# Designing a minibinder against LSm1

The target is U6 snRNA-associated Sm-like protein LSm1, from Mesangiospermae.

Target sequence: MPWSDADHTLFSSSLASYLDRKILILLRDGRKILGTFRSFDQYANIVLEGTSERVMVGNLYCDIPLGLYVIRRENVVLIGERESAEEELSPHMTCVSAAEIKRAQKAEKDAAELKGSMRKRMEFLDFD

Starting binder sequence: DRFRLLFILRLSPEQRERFREVLERAAGGQVRAEVVSAEDPGVSLEEIYRVLAEAFKISDRVADELIRIIREAAQ

Predicted starting complex, target first:
Amino acid sequence: MPWSDADHTLFSSSLASYLDRKILILLRDGRKILGTFRSFDQYANIVLEGTSERVMVGNLYCDIPLGLYVIRRENVVLIGERESAEEELSPHMTCVSAAEIKRAQKAEKDAAELKGSMRKRMEFLDFD
Amino acid sequence: DRFRLLFILRLSPEQRERFREVLERAAGGQVRAEVVSAEDPGVSLEEIYRVLAEAFKISDRVADELIRIIREAAQ
């Protein structure tokens, strides 16, 4: 559904208040982008500097550097301001390498797919 | 405590009002929230919950209320 003029105006005015602030953006594909908000254009495309993607799996996390990053408005789900890019996650979170977090992501995805397959097999075996 | 949140969610006008009211009531004026009705989020409600609770330290009670509104909008 297309945005109304009022929605567009509200978004643009709200974006201006985040300029030069450290923000977190949740994208439609589930990625969490942290960075400093430097500019936006008339279409609300957002430019971040010093960005990282924060990947979290269970209690594991990794911040993967992206540098200068441009985000298209239609991919944004949520924007939030943070005090610092280095602000700590909960103490139970463990920082791991990019390789380790990617393995954890794959394992989580594989486990979810296995559970789905097992449920379908159980449903198939349900005779009554 | 001191978070400013901007949501891009497909909510009806009534749902937007409820959503904003929940955030403002729970934050006691420390969280400024704006809701722009645009598109489906594309992500799971669990992922939105996790961001609210873990990254922005929104209480589980408030996060649950917000997720219920988003779930209703997806119906």

Every structure and every effect on binding described here comes from computation, with nothing measured by experiment.

1. The first mutant changes the binder's R to H at position 4, in strand 1, and V to F at position 43, in a loop. R4 hydrogen-bonds to target S17 and Y18 and forms a salt bridge with E81, while V43 rests against target R28 and D29. The pair is computed to be strongly unfavorable. No reliable bound arrangement emerges, so neither change can be singled out, though histidine is probably too short and too rarely charged to replace arginine.

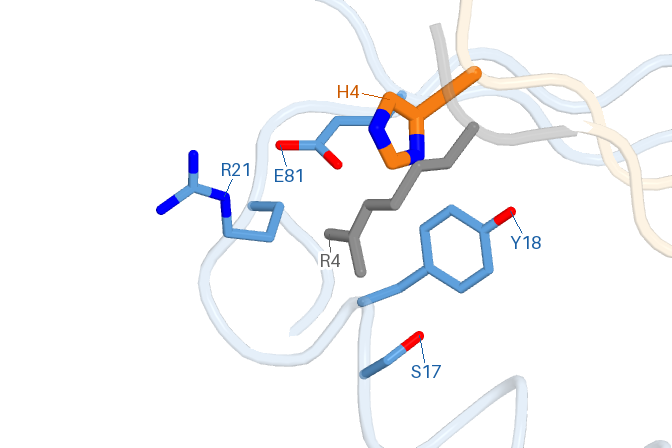
R (gray) to H (orange) at position 4, overlaid on the baseline pose, with target S17, Y18, R21 and E81 in blue. Each close-up shows one of several predicted models, with close polar atoms joined by dashes; the description keeps to bonds found in a majority of the models.

2. The change is L to N at position 6, where the strand 1 leucine sits among target F11, S14, Y18 and I79. The mutant underperforms the baseline in silico and cannot be placed on the target with confidence. A polar amide is probably a poor partner for this largely hydrophobic patch.

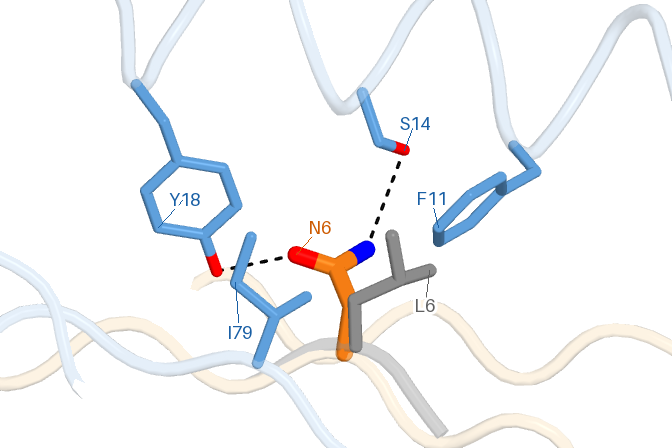
L to N at position 6, with target F11, S14, Y18 and I79.

3. This mutant combines S to P at position 44, in a loop, with A to E at position 55, in helix 2. S44 has no lasting target contact, and A55 only grazes target L24. The result is computed to be favorable, and both changes enter the baseline. E55 lies against target L24 and forms a salt bridge with R54, although binder P41 leaves target V77. The longer side chain may supply the gain, or proline may stiffen the loop without needing a partner.

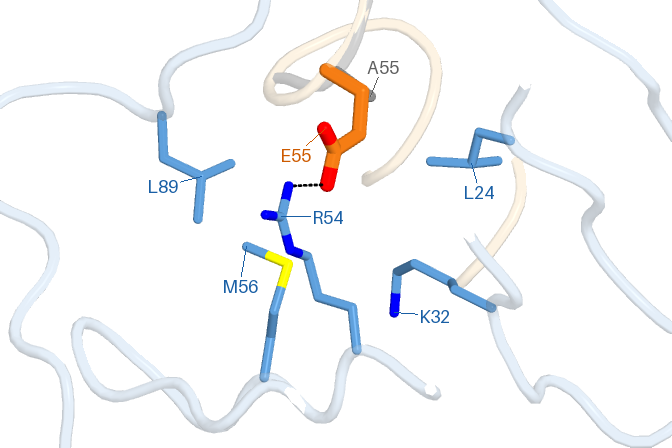
A to E at position 55, with target L24, K32, R54, M56 and L89.

4. Helix 2 receives R to I at position 50 and E to W at position 55. R50 touches target M56, and E55 engages target L24 and R54. The computed effect is about neutral, so the baseline stays. I50 still meets target M56, while W55 spreads across target L24, L34, R54 and R82. Broader packing may make up for the lost salt bridge, suggesting that charge is dispensable at position 55.

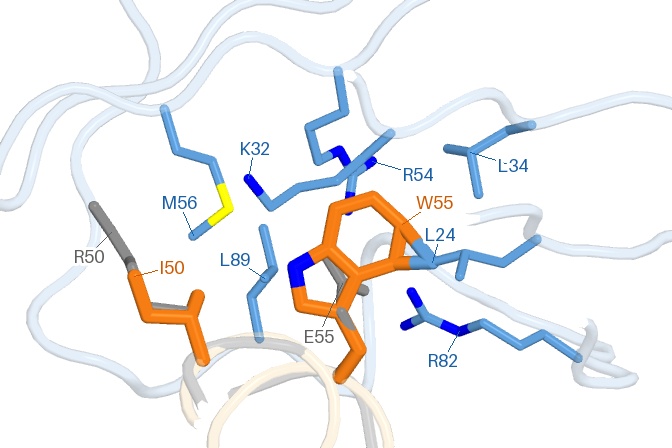
E to W at position 55 and R to I at position 50, with target residues including L24, R54 and M56.

5. Next come D to E at position 1 and F to P at position 7. D1 has no regular partner, whereas F7, in strand 1, leans on target L78. In silico, the mutant underperforms by a wide margin. The binder shifts, neither new residue holds the target, and binder L6 and I8 lose their packing with target F11 and V77. Proline lacks a backbone NH and fits poorly in strands, making it the likelier cause.

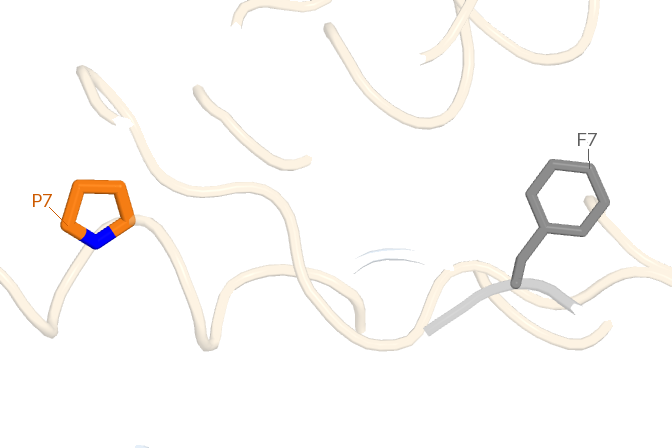
F to P at position 7, with the baseline binder overlaid on the mutant pose.

6. The changes are E to Q at position 47 and E to Y at position 54, both in helix 2. E47 forms a salt bridge with target K32, and E54 contacts target M56. The mutant is computed to be roughly level with the baseline and is not kept. Q47 settles against target L26 and G30, while Y54 finds no stable partner. The new packing may offset what is lost.

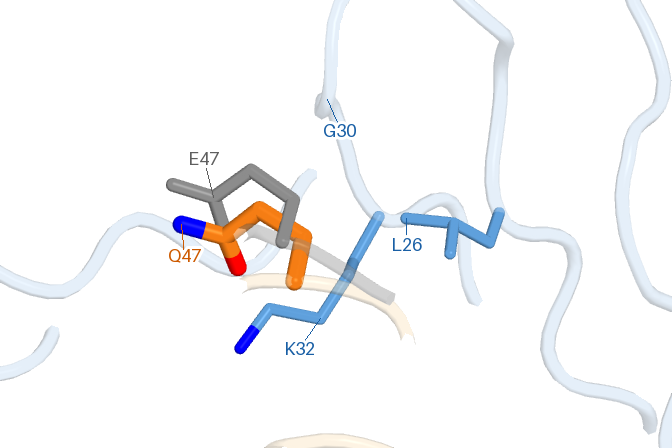
E to Q at position 47, with target L26, G30 and K32.

7. Strand 1 takes L to E at position 5 and L to Y at position 9. L5 rests on target L78, and L9 makes no consistent contact. This combination is computed to be highly unfavorable. Neither replacement engages the target, the binder moves, and its R4 loses the salt bridge to target E81. A plausible cause is the cost of stripping water from a carboxylate beside a hydrophobic target residue.

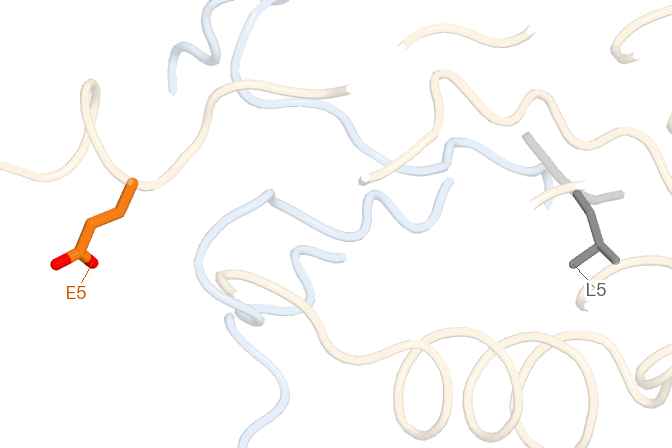
L to E at position 5, with the baseline binder superimposed on the mutant pose.

8. This mutant carries R to E at position 4 and I to L at position 8. R4 pairs with target E81 and hydrogen-bonds to S17, while I8, also in strand 1, touches target W3, F11, V76 and V77. It underperforms in silico. The backbone hydrogen bonds to target E81 and V77 survive, but E4 loses target S17 and L8 loses target W3. Replacing a salt bridge with two neighboring negative charges probably contributes.

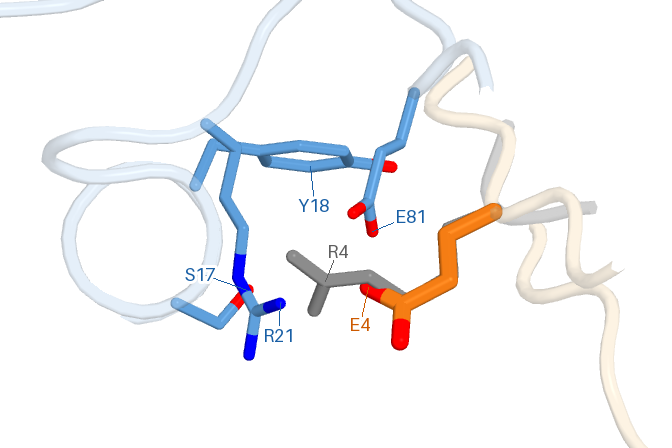
R to E at position 4, with target S17, Y18, R21 and E81.

9. Here E to I at position 34, in strand 2, accompanies V to Y at position 43. In the baseline, E34 brushes target L10 and S14, and V43 brushes target R28. The computed effect is unfavorable. I34 reaches target F11 and S14, and Y43 reaches target L26, R28 and V77, but the binder shifts and its V51 leaves target L78. The new contacts seem to come at the expense of the existing fit.

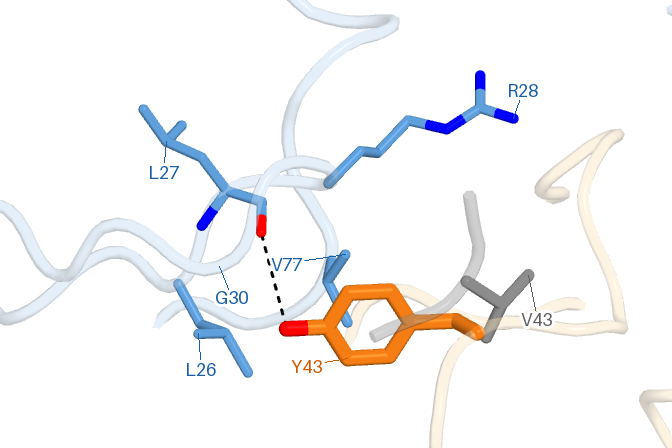
V to Y at position 43, with target L26, L27, R28, G30 and V77.

10. The single change is L to K at position 6, replacing the leucine that meets target F11, S14, Y18 and I79. The mutant underperforms in silico. K6 keeps most of that packing and the backbone bond to target I79, and adds a hydrogen bond to target S14. That bond probably cannot repay the cost of burying a charge. Together with the asparagine mutant, this suggests that the site prefers a nonpolar side chain.

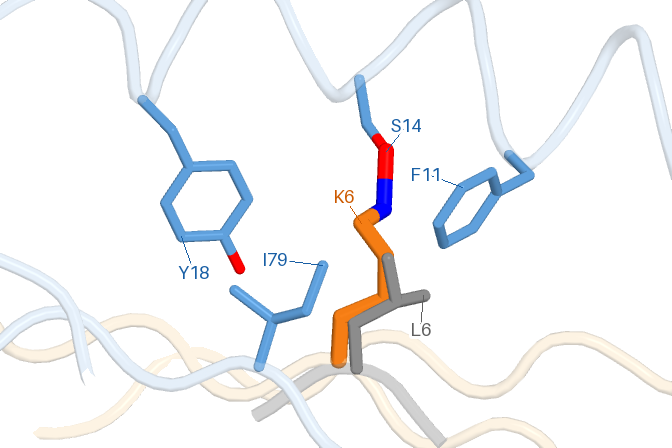
L to K at position 6, with target F11, S14, Y18 and I79.

11. The mutant pairs V to Y at position 35, in strand 2, with E to N at position 47. V35 has no persistent target contact, and E47 forms its salt bridge with target K32. The pair is computed to be unfavorable. Y35 only skims target L10, N47 skims target L26 and G30, and target K32 pairs with binder E55 instead. Asparagine may be too short to pack as glutamine does, though the tyrosine could also be responsible.

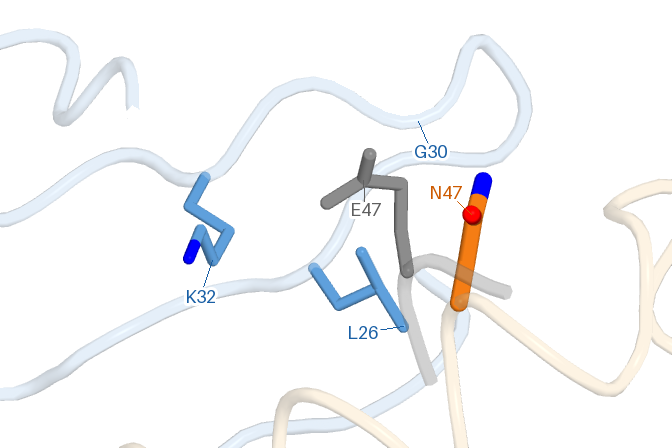
E to N at position 47, with target L26, G30 and K32.

12. Changing F to Y at position 7 adds a hydroxyl to the ring that lies against target L78. This mutant underperforms the baseline in silico. Y7 keeps that contact, but neighboring binder I8 loses its packing with target V77. The hydroxyl may be hard to accommodate without nudging the strand out of its close fit.

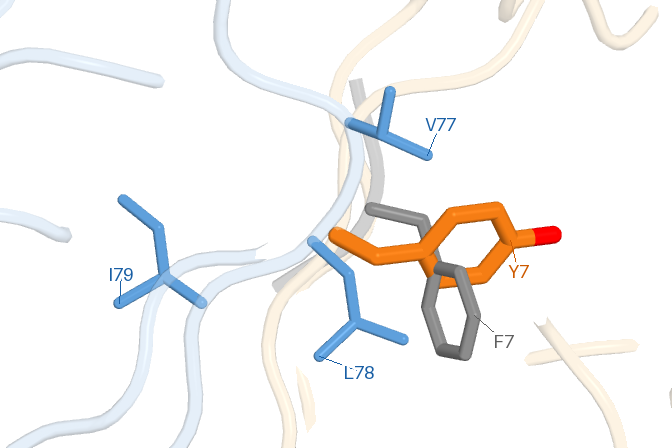
F to Y at position 7, with target V77, L78 and I79.

13. Strand 2 receives A to I at position 33 and S to T at position 37, where neither original residue holds the target steadily. The outcome is computed to be unfavorable. T37 packs against and hydrogen-bonds to target W3, which loses touch with binder I8, while I33 stays off the interface. These contacts do not clearly explain the result.

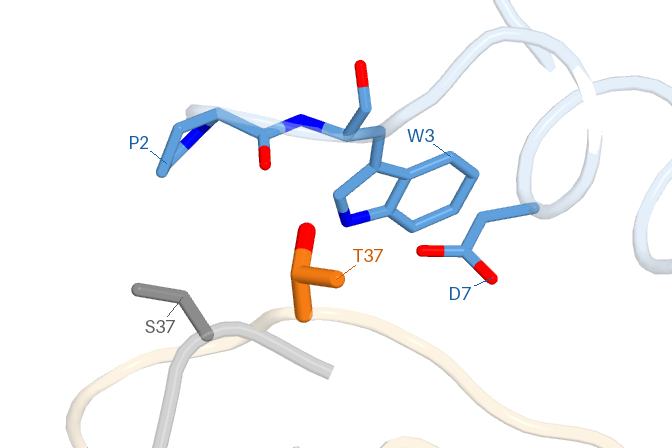
S to T at position 37, with target P2, W3 and D7 and the baseline binder overlaid on the mutant pose.

14. This mutant joins F to W at position 3 with F to Y at position 7. In strand 1, F3 makes glancing contact with target E81, and F7 sits on target L78. It underperforms in silico. The new tryptophan merely grazes target E83, and although Y7 retains target L78, binder I8 again loses its packing with target V77. The tyrosine alone could account for this outcome.

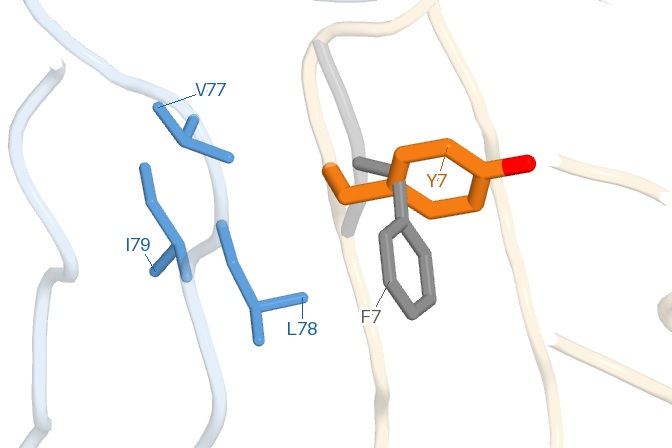
F to Y at position 7, beside target V77, L78 and I79.

15. The change is L to R at position 5, whose leucine contacts target L78. The mutant is computed to be strongly unfavorable. R5 takes over binder R4's contacts with target S17 and E81, binder L6 moves onto target L78, and binder F7 moves onto target F11 and S14. The strand appears to slip by one residue, which would leave its hydrophobic side chains in less suitable sites.

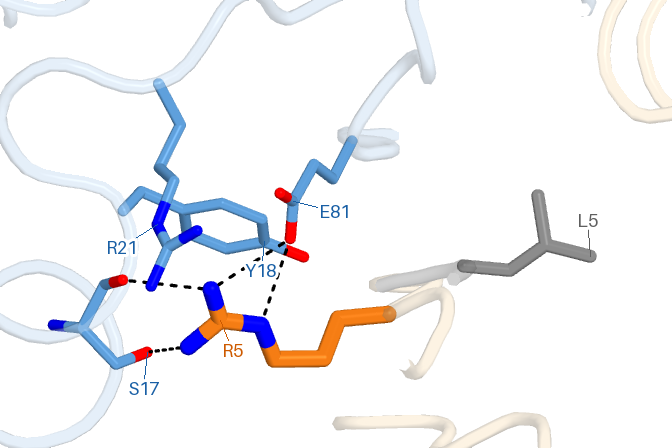
L to R at position 5, with target S17, Y18, R21 and E81 and the baseline binder overlaid on the mutant pose.

16. Next are L to F at position 9 and F to L at position 56. L9 lacks a steady partner, while F56, in helix 2, covers target L24 and G80. In silico, the pair underperforms. F9 gains target V77, but L56 keeps only target G80, and binder L5 no longer packs against target L78. The smaller residue at position 56 may leave a gap, though the two effects cannot be separated.

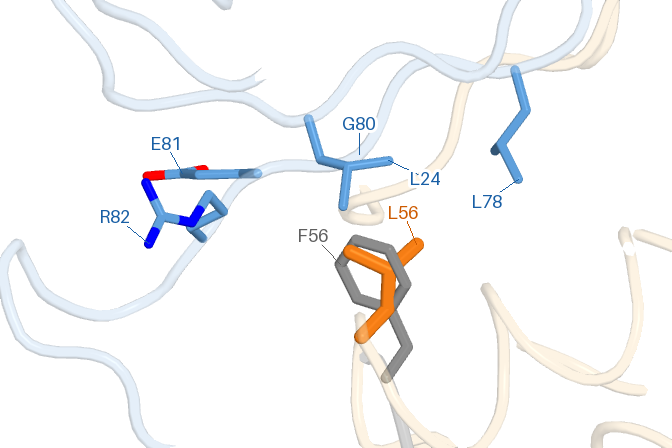
F to L at position 56, with target L24, L78, G80, E81 and R82.

17. The mutant combines F to V at position 3 with S to H at position 37. F3 lightly touches target E81, and S37 has no lasting contact. It outperforms the baseline in silico, and both changes are carried forward. V3 remains peripheral, while hydrogen bonds involving the backbone link H37 to target W3 and binder G42 to target R28. These may steady strand 2 and the following loop, but neither change is tested alone.

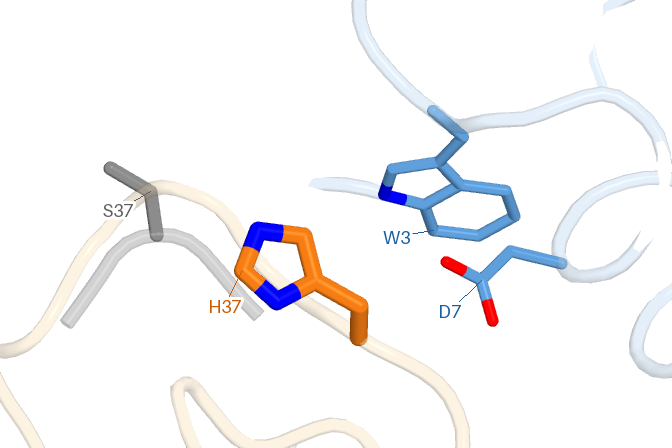
S to H at position 37, with target W3 and D7 and the earlier binder overlaid on the mutant pose.

18. Here F to Y at position 7 comes with V to I at position 43. F7 touches target L78, and V43 now rests on target V77. The computed effect is highly unfavorable. I43 spreads over target L26, R28, D29 and V77, and Y7 also reaches V77, but binder I8 loses both its packing and its backbone hydrogen bond with that residue. Crowding here may pry the end of strand 1 away.

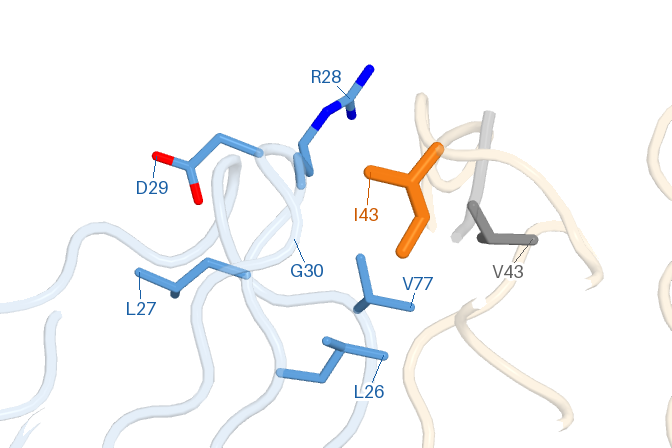
V to I at position 43, with target residues including L26, R28, D29 and V77.

19. The change is G to N at position 42, a loop residue with a backbone hydrogen bond to target R28. The mutant is computed to be favorable and becomes the baseline. N42 keeps that bond, and binder P44 gains contact with target L26, although binder V36 leaves target W3 and binder R4 loses a hydrogen bond to target Y18. Asparagine is less flexible than glycine and may settle the loop, but the contacts give no firm explanation.

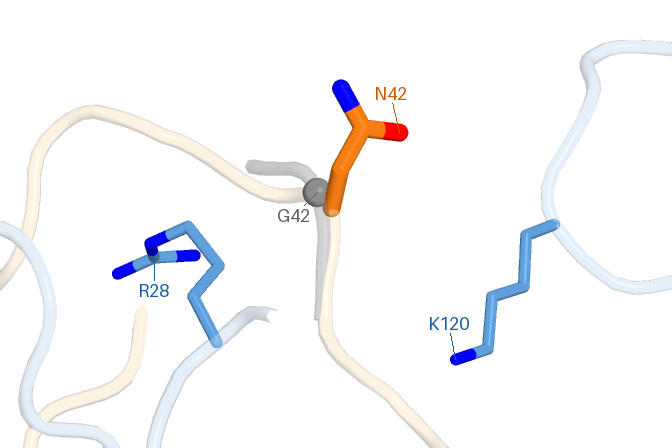
G to N at position 42, with target R28 and K120.

Mutant 19 is the best design overall, and it far outperforms the start in silico, with a confidently predicted interface. It carries F to V at position 3, S to H at position 37, G to N at position 42, S to P at position 44 and A to E at position 55.

Final binder sequence: DRVRLLFILRLSPEQRERFREVLERAAGGQVRAEVVHAEDPNVPLEEIYRVLAEEFKISDRVADELIRIIREAAQ

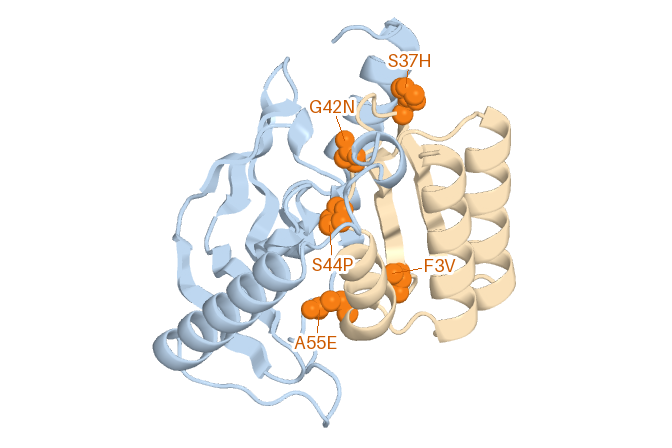
The final complex, with the target pale blue, the binder pale orange and side chains that differ from the start as orange spheres.

The predictions favor a binder whose first strand pairs with the target's backbone, with positions 4, 6 and 8 bonded to target E81, I79 and V77. Arginine suits position 4, reaching target S17 and E81. Positions 5 to 8 do best as the nonpolar run of leucine, leucine, phenylalanine and isoleucine, with 5 and 7 facing target L78, and 6 and 8 facing the patch around target F11.

Beyond that strand, the favored design places histidine at position 37 against target W3, and a loop with asparagine at 42, a compact valine at 43 and proline at 44 across target L26, R28 and V77. In helix 2, hydrophobic I48, V51 and F56 cover target L24, L26, V77, L78 and G80. Position 55 appears to suit a side chain long enough to reach target L24 and R54, and the salt bridges from positions 47 and 55 seem replaceable when packing compensates.

The predictions argue against charge at position 5, polar or charged residues at 6, and tyrosine at 7. Less certainly, because they appear only alongside other changes, they also disfavor proline at 7, replacing the arginine at 4, enlarging 43 and shrinking 56. Extra contacts tend to bring no computed benefit when they pull strand 1 out of place.